Substitutions in an antibody Fv against an ArsR-type helix-turn-helix protein

The target is an HTH arsR-type domain-containing protein: MLETFEIVARAVADPTRVRLLKLLERGELCVCQITTVLDLAPATVSKHLGTLKGAGLVQQRRDGKWVYYRLAERAFNPYARAFLDLVAGALDDDPTLRDDARVLAEVTATPLAEVCARGRAALNREACVPLACSRTGLHSSTEGERP

The starting Fv, with heavy and light chains each numbered sequentially, is: VH: QVQLQQSGAELVKPGASVKLSCKASGYSSRSKYFYWVKQRPGQGLEWIGEINIYNDKTNFNEKFKSKATLTVDKSSSTAYMQLSSLTSEDSAVYYCTRVDEYMYWGQGTLVTVSA VL: DIQMTQSPASLSVSVGETVTITCRASENISYFLAWYQQKQGKSPQLLVYAASLLLDGVPSRFSGSGSGTQYSLKINSLQSEDFGSYYCQHDLDIDFTFGGGTKLEIK

Backbone model:
Amino acid sequence: MLETFEIVARAVADPTRVRLLKLLERGELCVCQITTVLDLAPATVSKHLGTLKGAGLVQQRRDGKWVYYRLAERAFNPYARAFLDLVAGALDDDPTLRDDARVLAEVTATPLAEVCARGRAALNREACVPLACSRTGLHSSTEGERP
Amino acid sequence: QVQLQQSGAELVKPGASVKLSCKASGYSSRSKYFYWVKQRPGQGLEWIGEINIYNDKTNFNEKFKSKATLTVDKSSSTAYMQLSSLTSEDSAVYYCTRVDEYMYWGQGTLVTVSA
Amino acid sequence: DIQMTQSPASLSVSVGETVTITCRASENISYFLAWYQQKQGKSPQLLVYAASLLLDGVPSRFSGSGSGTQYSLKINSLQSEDFGSYYCQHDLDIDFTFGGGTKLEIK
């Protein structure tokens, strides 16, 4: 169907939405995590996710107040499945996507509640004097902190 | 073609536990989750939860969070659901499902909880 | 959760009649709705996906329609093999939910 093809084609014809799809290749992410990696306004990210969801490229899950997204499993729209397959094999050496993957690694290593509360600030260590930052256990929490 | 083979019917006493199995074959690499669904006799269908076959992460319907435990054996492509502290409300047919191009269903396992 | 309200809960009809089953979602699910037929003692079988697309091999007397929050399954000229239970299901979200079902019985 031409209309069904157009919906998917329009959904993938945006650099931010391609970044979103690549982020989700490793599994589901909370909206807070996605927003933090992209470093965009929450409303902007929500609009992009809505567009991808309406095209059948991603699926949403709610867990209380938190909203998660993952790449769609089903292929109710065969064009959506074809585009997801194309994106999966593409752009591995793109500088923006490599930086996204680097930031995503930091985000997933950070407790979800901190990411949701503080965004990018949850990834940065607060400035402190070296002596105060050298206490045992605390230093390891920010460099290797895991959720 | 996706195929899902579930374990046989169970007759159990209240307060006991039961472990159901579901062996899958024929699915593509895009199919990453086992899903479980409950159907009481003459009633509707309820999603219980899911397990990711690559990282073992689980998500549950809140109603079943303390009732069900999901595991997977990756080498045999078999998912397991343990139901604990059984009551008559747990008497039902339990389906495992997988999604590929659409949702595929196992044949179901009848669990009867009887004193 | 998106709640699915299905009606009627049961329906007693004769072969040759036309039946309409309805499903209302608590919020907009676009076209991410499926219809299943379940025969007694069997697992659910997919009939319709994406609100209106028939699975290959499903008779053309079945048709799905709707958008937004309101969806319908229509069965024209019922056959004896059509009796059983019917369920709608949204799959917009990962935590999909089902309607309460419609039992279609011979009058």

Every structure and outcome here is a computational prediction, not a laboratory measurement.

In round 1, heavy R30→E + heavy D100→Q is predicted to be harmless but no improvement, so the starting design remains the current lead. Heavy R30 forms a salt bridge with target D85 while lying against the similarly charged target R81. Glutamate gives up both contacts and puts its own negative charge near target D85. Heavy Q100 adds a backbone-mediated hydrogen bond with target R81, so gains and losses may cancel.

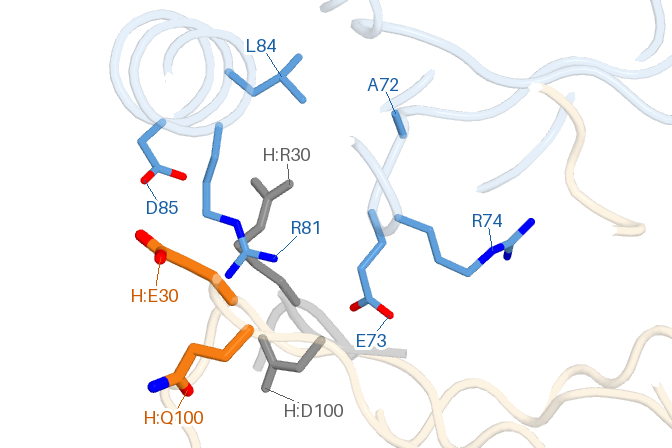
Heavy R30→E + heavy D100→Q is shown near target E73, R81 and D85, with old side chains in gray, new ones in orange and target residues in blue. In every panel, a dashed line is a polar contact in that particular model; the text goes by what most predictions agree on, which may be fewer bonds.

Round 2 tries heavy Y35→N + light I94→Q, which is predicted to be very harmful. Heavy Y35 hydrogen-bonds to target E73, and the much shorter asparagine does not. Light Q94 keeps the isoleucine's contacts with target Q59, Q60, R61 and R70, including the main-chain hydrogen bond to Q60. Target R74 meanwhile switches its salt bridge from light D91 to heavy E50. The lost tyrosine bond is a plausible cause, although the two substitutions are not tested apart.

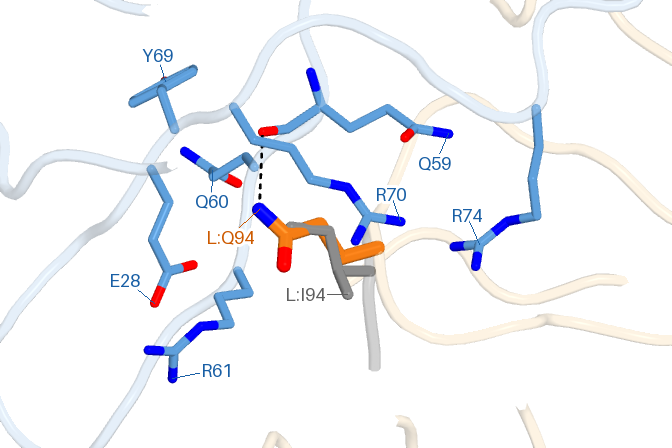
Light I94→Q is shown with target Q59, Q60, R61, R70 and R74.

Heavy Y33→L + heavy N59→F, in round 3, is also predicted to be strongly harmful. Heavy Y33 and N59 hydrogen-bond to target R70 and R61, respectively. Their replacements still touch the target, leucine at E73 and phenylalanine at R61, but neither side chain can accept a hydrogen bond from arginine. The Fv shifts, and heavy K32, Y35 and V99 lose contacts with target E73. This charged patch appears to need polar partners.

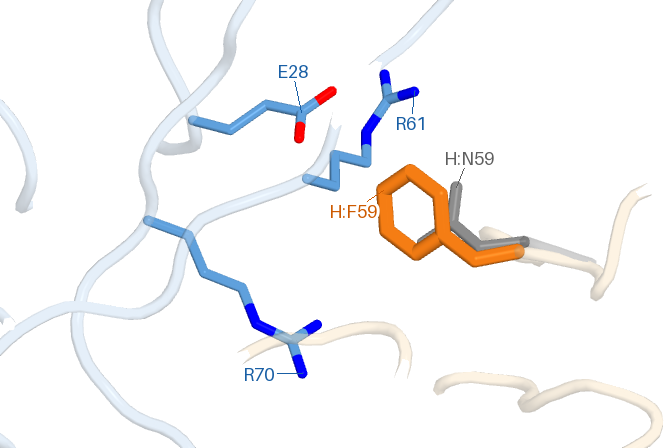
Heavy N59→F is shown near target E28, R61 and R70, with the old binder laid onto the new pose.

For round 4, heavy K57→R + light A50→L is predicted to be neutral and is not kept. Heavy K57 has a salt bridge to target E28 but sits close to the positive target R61. Arginine makes no lasting contact, so an attraction and a repulsion disappear together, perhaps offsetting each other. At light position 50, the larger leucine trades contact with target F76 for the adjacent N77.

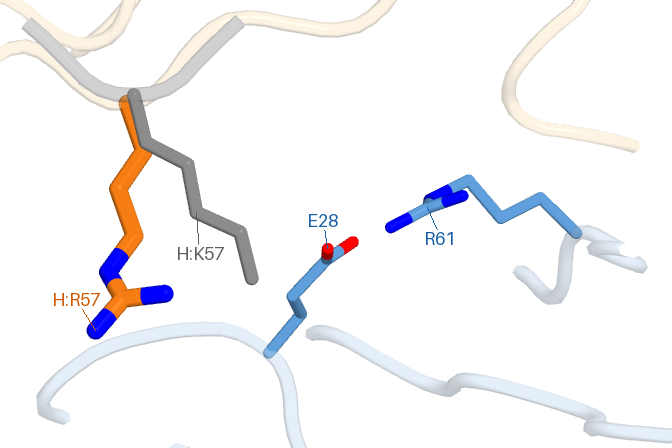
Heavy K57→R is shown with target E28 and R61.

Round 5 combines heavy E50→T + light E27→S, and the prediction is that it is severely harmful. The complex can no longer be modelled reliably, so there are no new contacts to read. In the current lead, heavy E50 forms a salt bridge with target R70, whereas light E27 has no consistent partner on the target. Replacing the heavy-chain carboxylate with a short, uncharged threonine is therefore the likelier cause.

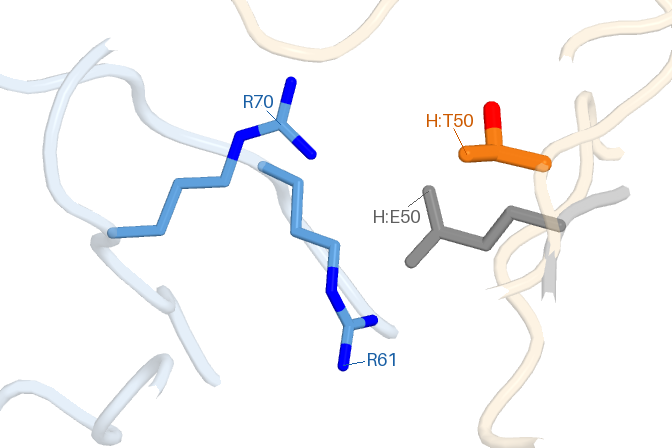
Heavy E50→T is shown with target R61 and R70.

In round 6, heavy K32→L + light Y49→L is predicted to be harmless, without displacing the current lead. Heavy position 32 bonds to target E73 through the backbone, an interaction that survives the change of side chain, and the leucine adds contact with target R26. Light L49 rests against target F76 as the tyrosine does. New hydrogen bonds to target R26 and E28 may balance the one lost between heavy Y33 and target R70.

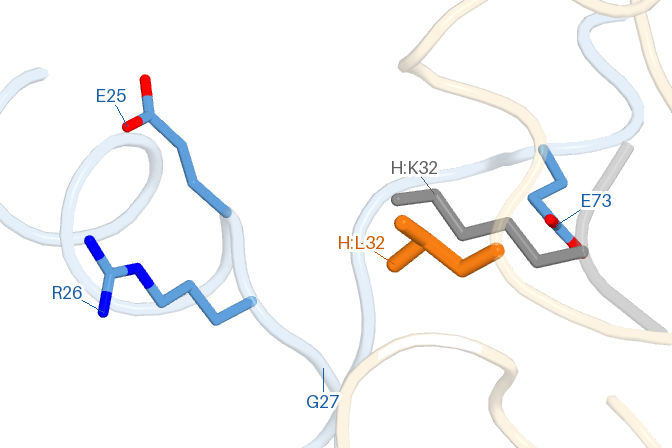
Heavy K32→L is shown with target E25, R26, G27 and E73.

Light Y49→H + light A50→S, in round 7, is predicted to be neutral, and the starting design still leads. Histidine keeps a ring against target F76, while serine only grazes target F76 and N77. Together with round 4, this suggests that the alanine's contact with target F76 contributes little.

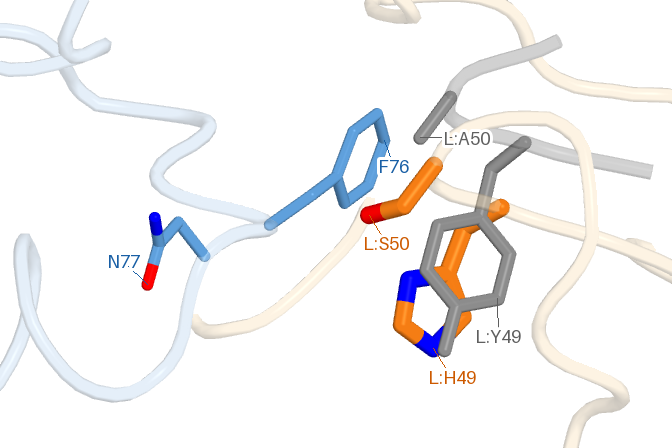
Light Y49→H + light A50→S is shown beside target F76 and N77.

Round 8 introduces heavy Y102→K + light D95→P, which is predicted to be helpful and becomes the current lead. Direct contacts explain little: the lysine only brushes target F76, where the tyrosine has no stable contact, and the proline loses the aspartate's faint contact with target Q60 and R61. The Fv does resettle, bringing light L46 against target F76 and light F96 against target Q59, while losses include the salt bridge from light D91 to target R74. Proline restricts the backbone and may favor a useful shape of light CDR3, but its effect is not isolated.

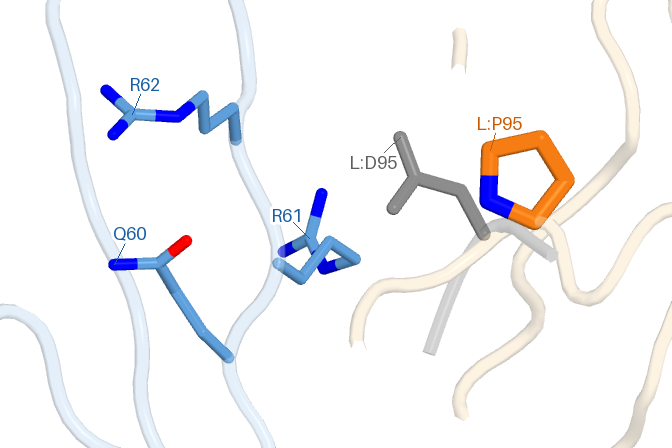
Light D95→P is shown with target Q60, R61 and R62.

In round 9, heavy N52→D + heavy D100→Q is predicted to be helpful, and both substitutions are carried forward. Heavy D52 comes just within reach of target G27, and heavy Q100 skims target A75 as well as R81. Heavy R30 no longer lies against target R81. These marginal changes do not clearly explain the gain. Heavy D100→Q also belongs to the neutral pair of round 1, so the difference could lie in its partner or in the altered background.

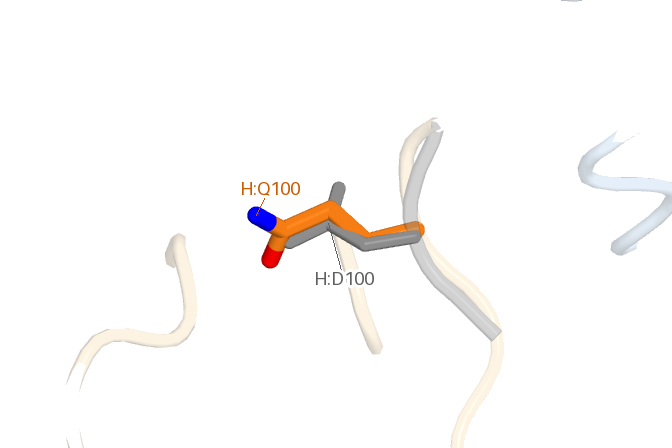
Heavy D100→Q is shown with no target residue close enough to draw.

Light L92→M + light F96→P follows in round 10 and is predicted to be helpful, giving a new current lead. Methionine lies along target K53 as leucine does, and proline gives up the phenylalanine's contact with target Q59. The gains appear on the other chain: heavy K102 settles against target F76, heavy M103 forms a main-chain hydrogen bond with target A75, and heavy K57 regains its salt bridge to target E28. The benefit may thus be indirect, through better seating of heavy CDR3.

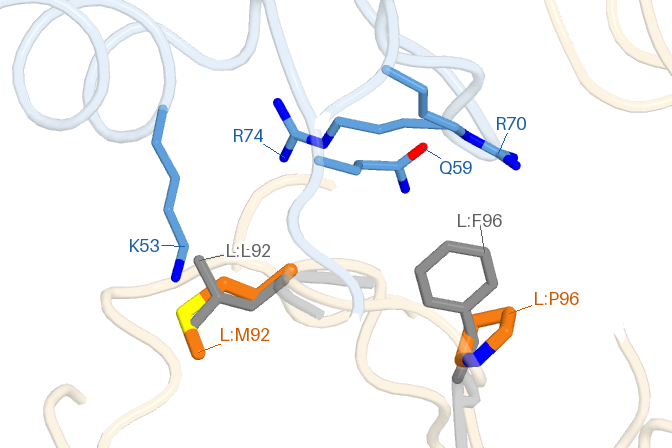
Light L92→M + light F96→P is shown with target K53, Q59, R70 and R74.

Round 11 tests heavy Y35→H + light D93→G, a pair predicted to be very harmful. Heavy Y35 now hydrogen-bonds to both target R70 and E73, and histidine keeps only the bond to E73. Glycine removes the salt bridge from light D93 to target K53. The Fv moves, heavy E50 approaches the like-charged target E73, and the heavy CDR3 contacts gained in round 10 are lost. Either substitution could be responsible.

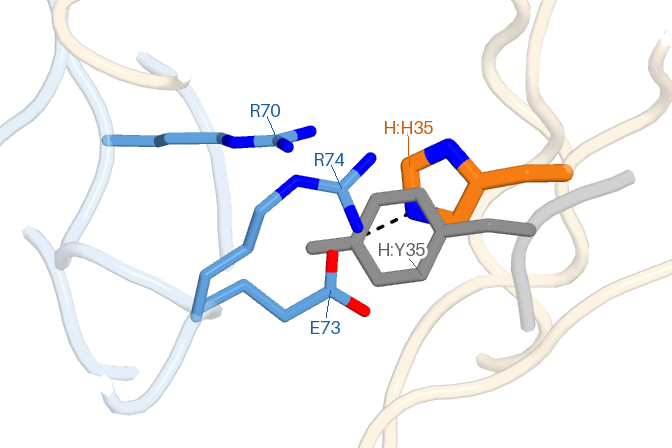
Heavy Y35→H is shown with target R70, E73 and R74.

In round 12, heavy R30→Y + heavy N59→Y is predicted to be strongly harmful. Heavy R30 lies against target D85 and A88, and tyrosine retains only the D85 contact. Heavy Y59 still touches target R61 but hydrogen-bonds to target E28 instead. As in round 3, an aromatic ring here accompanies loss of the bond to target R61, suggesting that the small amide fits better, though both rounds include a second substitution.

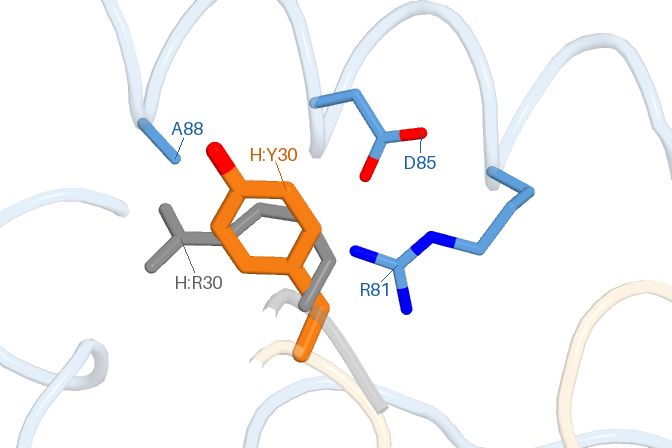
Heavy R30→Y is shown with target R81, D85 and A88.

Light A34→S + light Y49→L, in round 13, is predicted to be harmful. Light position 34 makes only glancing contact in either form. Light Y49 now spans target F76 and P78, whereas leucine touches target A75 and F76. Heavy K102 and M103 lose their hold on those same two residues, so the substitutions may disturb how the two chains share this target loop.

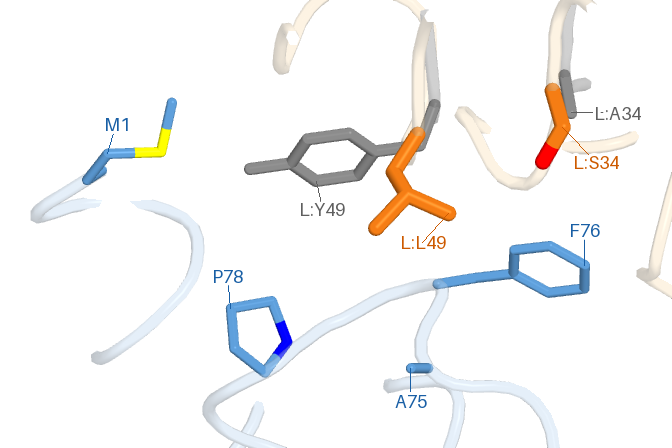
Light A34→S + light Y49→L is shown with target M1, A75, F76 and P78.

Round 14 pairs light Y49→L + light M92→S, and this too is predicted to be harmful. Leucine again misses target P78, and serine replaces the methionine's packing against target K53 with a hydrogen bond. Despite some new light-chain contacts, heavy Y35 loses target R70, heavy K57 loses target E28 and heavy K102 loses target F76. Since light Y49→L is tolerated in round 6, the tyrosine may matter more once it reaches target P78, or the accompanying substitutions may carry the cost.

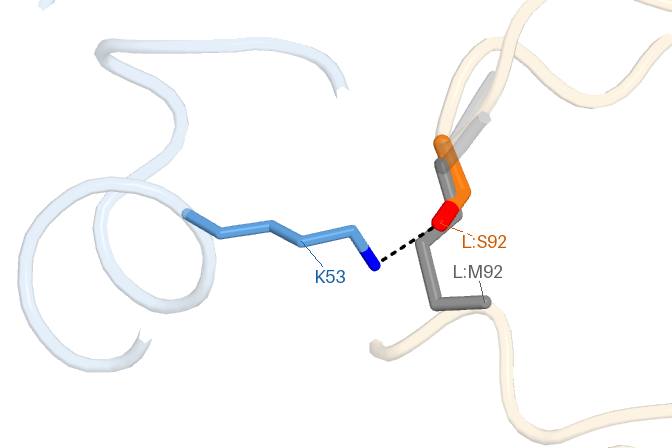
Light M92→S is shown beside target K53.

The best design is the lead from round 10, predicted to be far better than the start. It carries heavy N52→D + D100→Q + Y102→K and light L92→M + D95→P + F96→P.

Its sequence is: VH: QVQLQQSGAELVKPGASVKLSCKASGYSSRSKYFYWVKQRPGQGLEWIGEIDIYNDKTNFNEKFKSKATLTVDKSSSTAYMQLSSLTSEDSAVYYCTRVQEKMYWGQGTLVTVSA VL: DIQMTQSPASLSVSVGETVTITCRASENISYFLAWYQQKQGKSPQLLVYAASLLLDGVPSRFSGSGSGTQYSLKINSLQSEDFGSYYCQHDMDIPPTFGGGTKLEIK

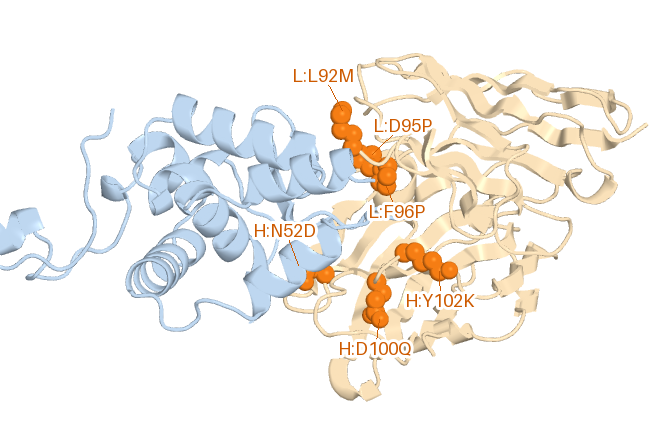
The whole final complex is shown with the target in pale blue, the binder in pale orange and the side chains that differ from the start as orange spheres.

The predictions favor a binder that meets the target's charged residues with well-placed polar groups. On the heavy chain, that means a carboxylate at 50 for target R70, tyrosines at 33 and 35 for target R70 and E73, and a small amide at 59 for target R61. On the light chain, aspartates at 91 and 93 pair with target R74 and K53, a nonpolar side chain at 92 lies along target K53, and isoleucine at 94 sits on the target strand from Q59 to R61. The target loop from A75 to P78 is covered jointly by light L46, Y49 and L55 and heavy K102 and M103.

The predicted gains come from paired substitutions around this core, including prolines at light 95 and 96, and mostly at positions with little direct contact. Heavy 32 and 57 and light 50 tolerate the changes tried in the starting design. With the caution that every substitution is tested in a pair, the predictions argue against shortening the heavy-chain tyrosines at 33 and 35, removing the charge at heavy 50 or light 93, placing an aromatic ring at heavy 59, or using leucine at light 49 once the tyrosine there spans target F76 and P78.